# Changing a nanobody against an Actinomycetes GDSL family lipase

Target lipase: MHFTDDDTLLFIGDSITDAGRDRADPASLGGGYVHEIARTLRERARHGPGPRVVNRGINGNRVYDLESRWSTDVLDHGPTVVTVKIGINDTWRRYDRDLPSPIHEFEACLDRLLAATAHKSSARLVVITPFLLPVGPEQERWFEDLSPRTDAVLRAAERNAARVVRADLLLPRAARERESAELAPDGVHPSPLGHRLIADAWLAEVAPAAHDARR

Starting nanobody, numbered sequentially: QVQLVESGGGSAQPGGSLRLSCAVSGSKFIFSGMGWFRQAPGKQRELVARIIDGGYYTNYADSVKGRFTISRDNGWNTVYLQSNSLKPEDSAVYYCNVARPGPKGDDEEHYWGQGTQVTVSS

Predicted complex (target, then binder):
């Protein structure tokens, strides 16, 4: 995709998208992958500020929380691209609070959000898969839930012609060359390096430096 | 059971410094945040400083920005508040806090220490 000053790139998700944004400042991008993407696109812009970037990540959110605020936090912004990253809290709550998010209900909910966006805004869709870099045997068990949840994200993305950023492949691959603690020390939240890797993968998938015309 | 034990409080002169420490034990949870709140007489408890999201993002009250620094150890067992350029207005009971994600939305379940007094003389 090529972006202009007329584009609005909206990012919605959980704490990983929120990334410490100032909730009192609607223009806050946080200090994570959304910020890194916006910075890179601004640096590429020759004239003017580049595309408008909006961060609507909220700590702790599951897919159902996104549904409850989708109209206000997504559709009302008139975005031309919507990026969704969700699912790790749906898994996490099963294991830390015995609060399951059935895979079929999660998939149906995500599918409704992507479909509604395509019908009401003509926005192009991007999903970032949930990921985990487990820090012990307790978190290794989360893959019983997280693996089929990631498959559900991929199915919903395919049904809605969304582009996919495979954070679930990217971060484990990078961790083989590094200590996992360098990328996500609690297993869930990326380090600054982890965020940069996610940003670079999003840019490669969605907005490659196409001016070079090669690849 | 989560237990929080503050230390490092006491008296300081204006312009002085104190380092508060909080030992966190008994947790089986990944915390969504750790930090410090304070309460002066007759006032509501207010945020001072907080670390979130695996330790990479910090949030400070406007009244302490540039003067206070929050940090933690690598094991998430201790959180520190380096309090520099202290003012009489910083006098309060300082409470250590940790939070875990709640069951819904951005709700959090908060755990509190017993507090440590900081007094900055006028």
């Amino acid at each position: 995709m090529h972006f202009t000053d007329d584009d609005t790139l909206l990012f919605i998700g959980d704490s990983i998208t929120d990334a410490g944004r100032d909730r009192a400042d609607p223009a806050s991008l946080g200090g994570g992958y959304v910020h890194e993407i916006a910075r890179t696109l601004r640096e590429r812009a020759r004239h003017g500020p580049g595309p408008r970037v909006v961060n609507r990540g909220i700590n702790g959110n599951r897919v159902y929380d996104l549904e409850s605020r989708w109209s206000t936090d997504v559709l009302d912004h008139g975005p031309t691209v919507v990026t969704v990253k969700i699912g790790i809290n749906d898994t996490w709550r099963r294991y830390d609070r015995d609060l399951p998010s059935p895979i079929h209900e999660f998939e149906a909910c995500l599918d409704r959000l992507l479909a509604a966006t395509a019908h009401k805004s003509s926005a192009r869709l991007v999903v970032i898969t949930p990921f985990l870099l487990p820090v012990g045997p307790e978190q290794e068990r989360w893959f019983e839930d997280l693996s089929p949840r990631t498959d559900a994200v991929l199915r919903a993305a395919e049904r809605n012609a969304a582009r996919v950023v495979r954070a679930d492949l990217l971060l484990p691959r990078a961790a083989r060359e590094r200590e996992s603690a360098e990328l996500a020390p609690d297993g869930v939240h990326p380090s600054p390096l982890g965020h940069r890797l996610i940003a670079d993968a999003w840019l490669a998938e969605v907005a490659p430096a196409a001016h070079d015309a090669r690849r | 059971q989560v237990q929080l034990v503050e230390s490092g409080g006491g008296s300081a002169q204006p312009g002085g410094s104190l380092r508060l420490s909080c030992a966190v034990s008994g947790s089986k949870f990944i915390f969504s945040g750790m930090g410090w709140f304070r309460q002066a007489p007759g006032k509501q408890r207010e945020l001072v400083a907080r670390i979130i999201d695996g330790g990479y993002y910090t949030n400070y009250a406007d009244s302490v920005k540039g003067r206070f620094t929050i940090s933690r150890d690598n094991g998430w067992n201790t959180v520190y508040l380096q309090s520099n350029s202290l003012k009489p207005e910083d006098s309060a009971v300082y409470y250590c806090n940790v939070a875990r994600p709640g069951p819904k939305g951005d709700d959090e379940e908060h755990y509190w220490g017993q507090g440590t007094q900081v007094t900055v003389s006028s």

All structures and binding outcomes here are computer predictions, not measurements.

## Y56L + Y57I

In the binder's CDR2, Y56 rests against target P185, P190, S191 and P192. Y57 touches target A19, G20 and G31, hydrogen-bonding to H195 and the G31 backbone. Would Y56L + Y57I be a step backward?

Prediction: No, a step forward. This candidate becomes the template for further changes.

L56 meets target A19, P192 and H195, while I57 keeps A19 and G20. Compact hydrophobic side chains may fit well enough to outweigh the lost hydrogen bonds, though neither change is tested alone.

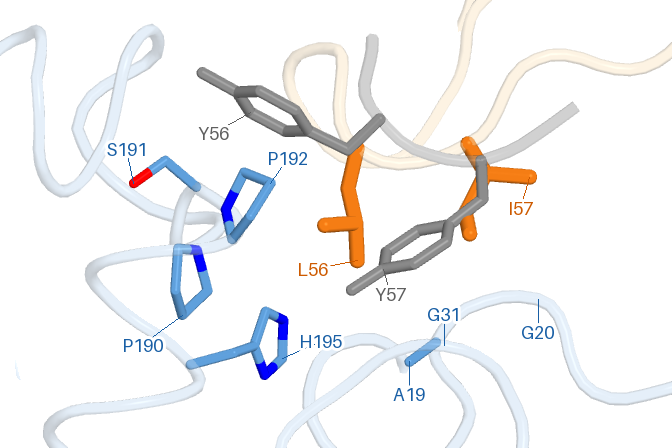
Y56L + Y57I near target A19, G20, P192 and H195, with old side chains gray, new ones orange and target residues blue. These views use one predicted model apiece and draw its polar contacts as dashes; a bond that most other predictions lack is treated as absent in the text.

## D53G + P101D

Binder D53 (CDR2) touches target H189. P101 (CDR3) lies against target W92 and R93, its backbone hydrogen-bonded to R97. What is the expected affinity change?

Prediction: A decrease. The template stays.

G53 only grazes the target, and D101 keeps just the backbone bond. Lost packing probably outweighs a new salt bridge between binder R100 and target D96.

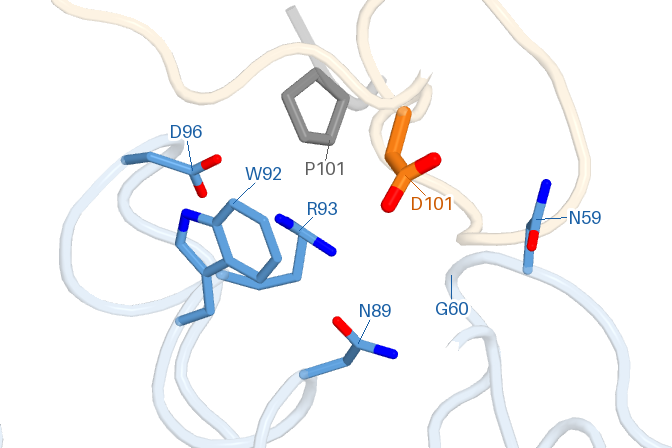
P101D near target W92, R93 and D96.

## P101D + G102Y

Binder P101 contacts target W92, R93 and R97, while G102 brushes R93 and R97. Would this pair be a gain or a loss for binding?

Prediction: A large loss.

No reliable pose emerges. P101D did less harm in the previous pair, so suspicion falls on tyrosine crowding the CDR3 loop.

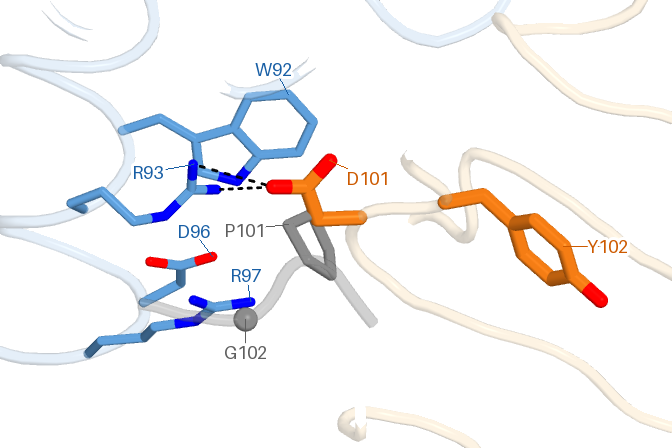
P101D + G102Y near target W92, R93 and R97.

## R100E + D106A

In CDR3, R100 hydrogen-bonds to the target's D96 backbone and lies against R97, despite their like charges. Binder D106 forms a salt bridge with target R23. What's the effect on binding?

Prediction: Strongly negative.

The binder cannot be placed confidently. Both original side chains make polar contacts, and either loss could matter.

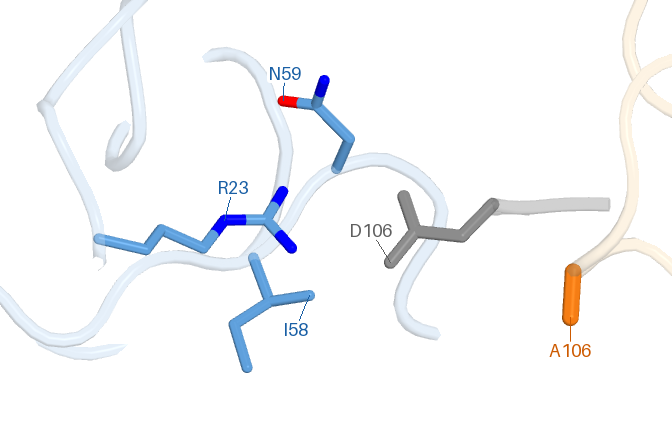
D106A, laid onto the template's pose, near target R23, I58 and N59.

## G54S + I57Y

In CDR2, G54 skims target P185, D186 and H189, and I57 touches A19 and G20. Would this pair set the binder back?

Prediction: Yes, binding worsens sharply.

The pose becomes uncertain. The starting design accommodates Y57, so serine at 54 is the likelier problem, perhaps for lack of room.

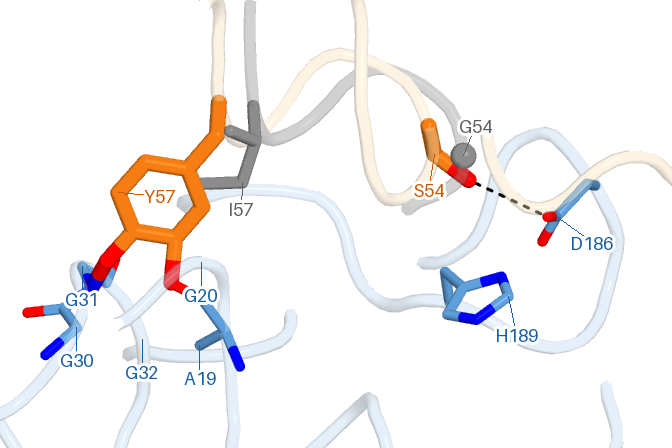
G54S + I57Y near target A19, G20, D186 and H189.

## G54Y

Binder G54, with its faint contacts to target P185, D186 and H189, now changes alone. How is affinity expected to change?

Prediction: A large decrease.

Y54 reaches target S15 and H189, but binder D53 shifts from H189 to A19 and G20, and I30 (CDR1) loses target Q139 and W142. The ring seems to displace the surrounding interface.

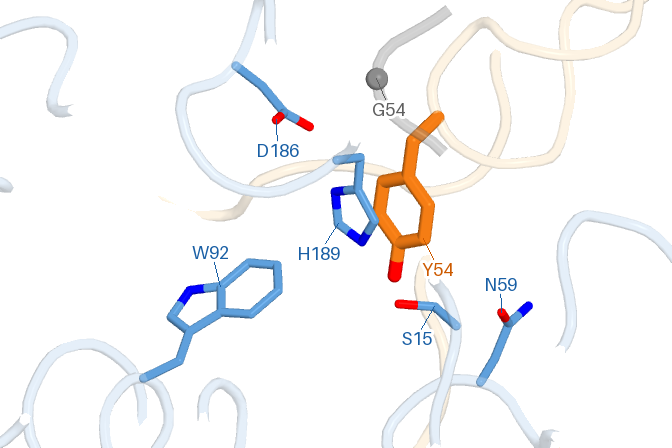
G54Y near target S15, D186 and H189.

## P101F

Binder P101 sits against target W92 and R93, with a backbone bond to R97. Would phenylalanine be a gain or a loss?

Prediction: A gain. This candidate is the new template.

F101 keeps the bond and contacts target N59, G60 and W92. Binder G105 also regains a backbone bond to target D65, lost with the CDR2 changes. The ring probably covers the surface beside W92 better than proline.

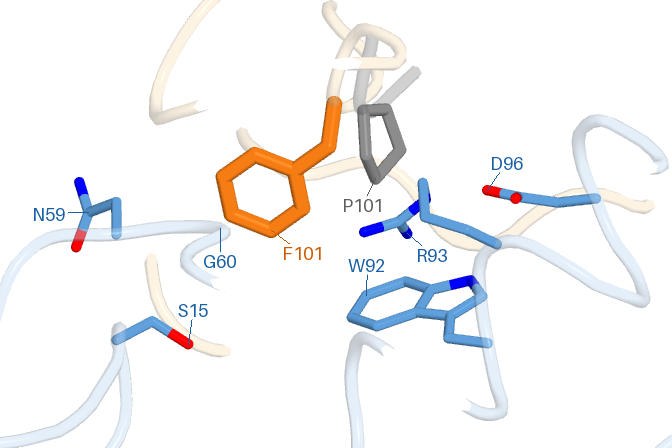
P101F near target N59, G60 and W92.

## K28R + E109H

Binder K28 (CDR1) has no lasting target contact, while E109 (CDR3) forms a salt bridge with target R97. What's the effect on binding?

Prediction: Strongly negative.

No dependable pose is found. Losing the charge partner of R97 is the likelier cause, although the changes are not separated.

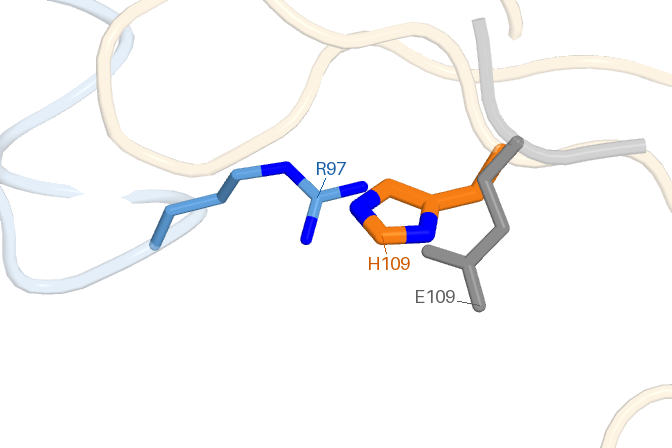
E109H, laid onto the template's pose, near target R97.

## G105A

The backbone of binder G105 (CDR3) hydrogen-bonds to target D65. Would alanine be a step backward?

Prediction: Yes, binding worsens.

A105 touches target N61 and D65 without that bond, and binder D106 leaves target I58 and N59. Even a methyl group appears to shift this loop.

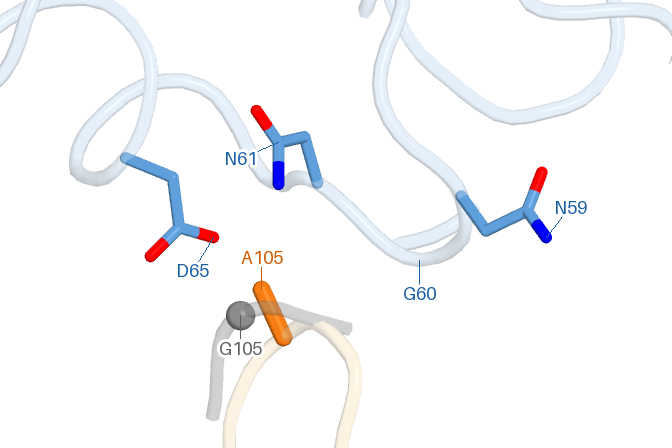
G105A near target N61 and D65.

## G102P

Binder G102 makes only glancing contact with target R93 and R97. What affinity change is expected with proline?

Prediction: A large decrease.

The complex has no trustworthy pose. Together with the tyrosine candidate, this suggests that the loop needs glycine's small size or backbone freedom.

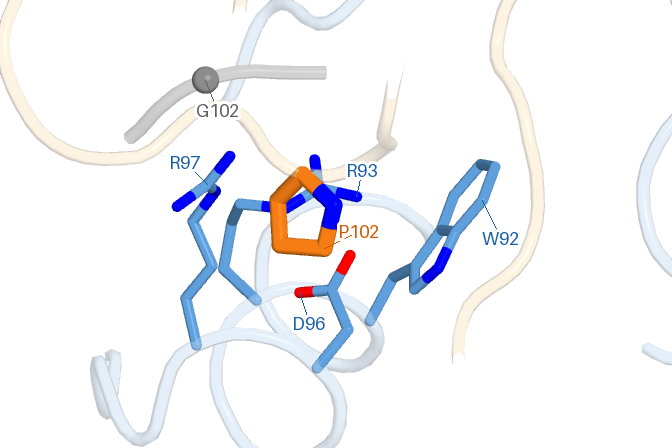
G102P, laid onto the template's pose, near target R93 and R97.

## R100W + P103D

Binder R100 bonds to the target's D96 backbone, and both it and P103 lean on target R97. Does binding gain or lose?

Prediction: It loses heavily.

W100 hydrogen-bonds to D96 and D103 forms a salt bridge with R97. However, binder I30 loses target W142 and D186, and G105 loses its bond to D65. The local gains may cost the wider fit.

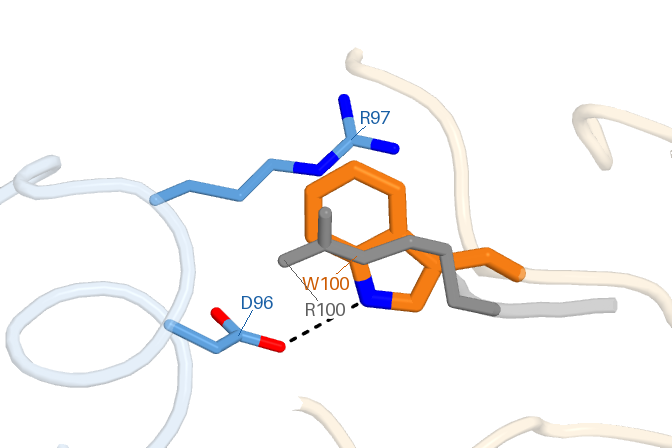
R100W near target D96 and R97.

## R100E

Binder R100, bonded to target D96 and close to the positive R97, now reverses charge alone. What's the effect on binding?

Prediction: Strongly negative.

No convincing pose remains, so this change could by itself explain the R100E + D106A result. Glutamate might attract R97, but it cannot donate arginine's hydrogen bond and may repel D96.

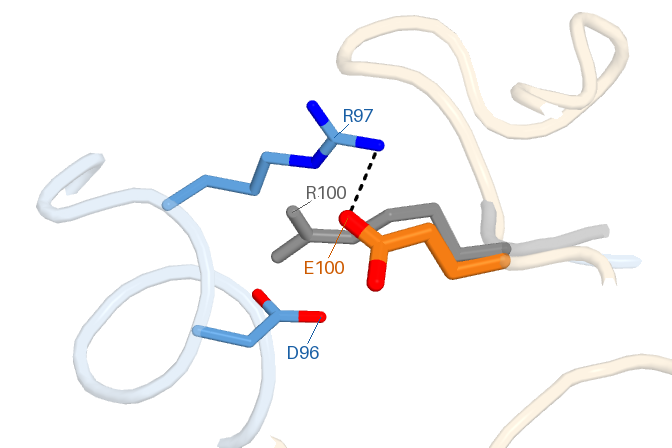
R100E near target D96 and R97.

## D106S

Binder D106 pairs with target R23 and touches I58 and N59. Would serine be a step backward?

Prediction: Yes, binding weakens.

S106 only brushes target residues 58 to 61, and binder G105 loses its bond to D65. The salt bridge probably anchors this stretch of CDR3.

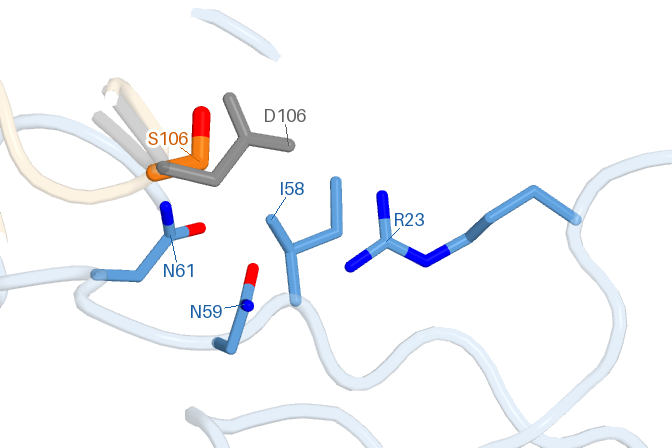
D106S near target R23, I58 and N59.

## L56M + F101V

Binder L56 contacts target S191, P192 and H195, while F101 covers N59, G60 and W92. What is the expected affinity change?

Prediction: A large decrease.

M56 keeps the same partners, but V101 trades the ring's partners for target R93. The binder's links from G105 to D65 and D106 to R23 also vanish. This points to valine being too small, without isolating it.

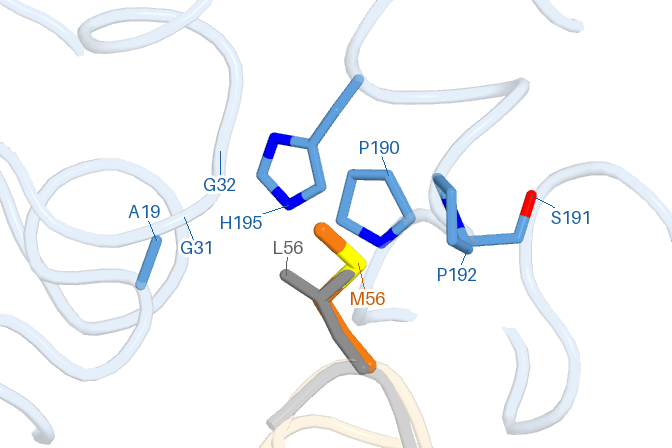
L56M near target S191, P192 and H195.

## D53Y + R100P

Binder D53 rests against target H189, and R100 engages D96 and R97. Would this pair be a gain or a loss for binding?

Prediction: A large loss.

The binder's placement is unresolved. Tyrosine may crowd H189, while proline removes a hydrogen-bonding side chain and constrains CDR3. Either could be responsible.

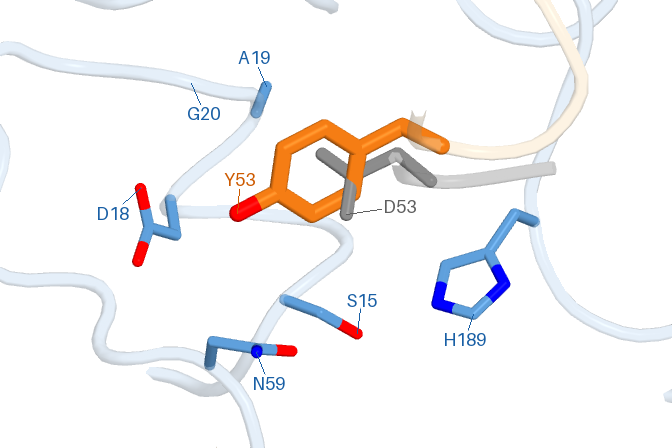
D53Y near target A19, G20 and H189.

## I57T + F101Q

Binder I57 touches target A19 and G20, and F101 lies against N59, G60 and W92. What's the effect on binding?

Prediction: Negative.

T57 keeps only G20. Q101 contacts target G60 and R93 and keeps the backbone bond to R97, but loses N59 and W92. Both changes are more polar, plausibly weakening hydrophobic packing.

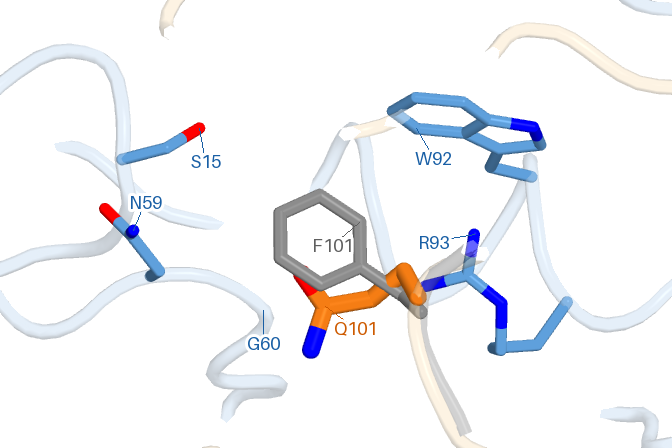
F101Q near target N59, G60, W92 and R93.

## G54L + P103Q

Binder G54 lightly contacts target P185, D186 and H189, while P103 rests against R97. Would this pair be a step backward?

Prediction: Yes, binding worsens greatly.

No pose is well supported. Crowding at 54 would fit the serine and tyrosine candidates, though losing proline's rigidity may contribute.

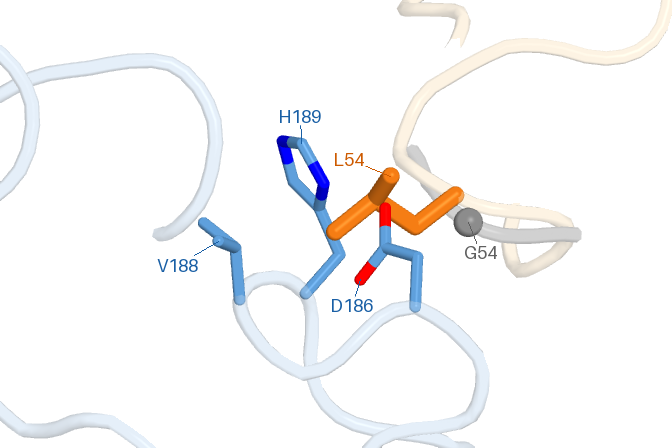
G54L, laid onto the template's pose, near target D186, V188 and H189.

## The final design

The best design carries Y56L + Y57I + P101F. It is predicted to bind far better than the start, with a confidently modelled interface.

Final sequence: QVQLVESGGGSAQPGGSLRLSCAVSGSKFIFSGMGWFRQAPGKQRELVARIIDGGLITNYADSVKGRFTISRDNGWNTVYLQSNSLKPEDSAVYYCNVARFGPKGDDEEHYWGQGTQVTVSS

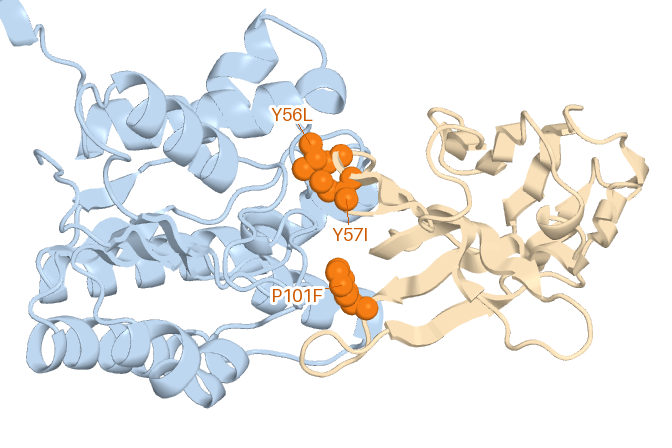
The final complex, with the target pale blue, the binder pale orange and the changed side chains as orange spheres.

## What this target wants

The predictions favor compact hydrophobic side chains at binder positions 56 and 57, against target P192, H195, A19 and G20, and an aromatic ring at 101 beside target N59, G60 and W92. Binder I30, never changed, adds contacts with target W92, W142 and D186.

They also favor keeping binder R100 by target D96 and an acidic residue at 106 facing R23. Binder D53 against H189, and P103 and E109 against R97, look worth keeping, although they are only changed in pairs.

The modelled results argue against replacing the binder's glycines at 54, 102 and 105, reversing the charge at 100, or putting small or polar residues at 101. A new local contact seems a poor trade when it disturbs the rest of the interface.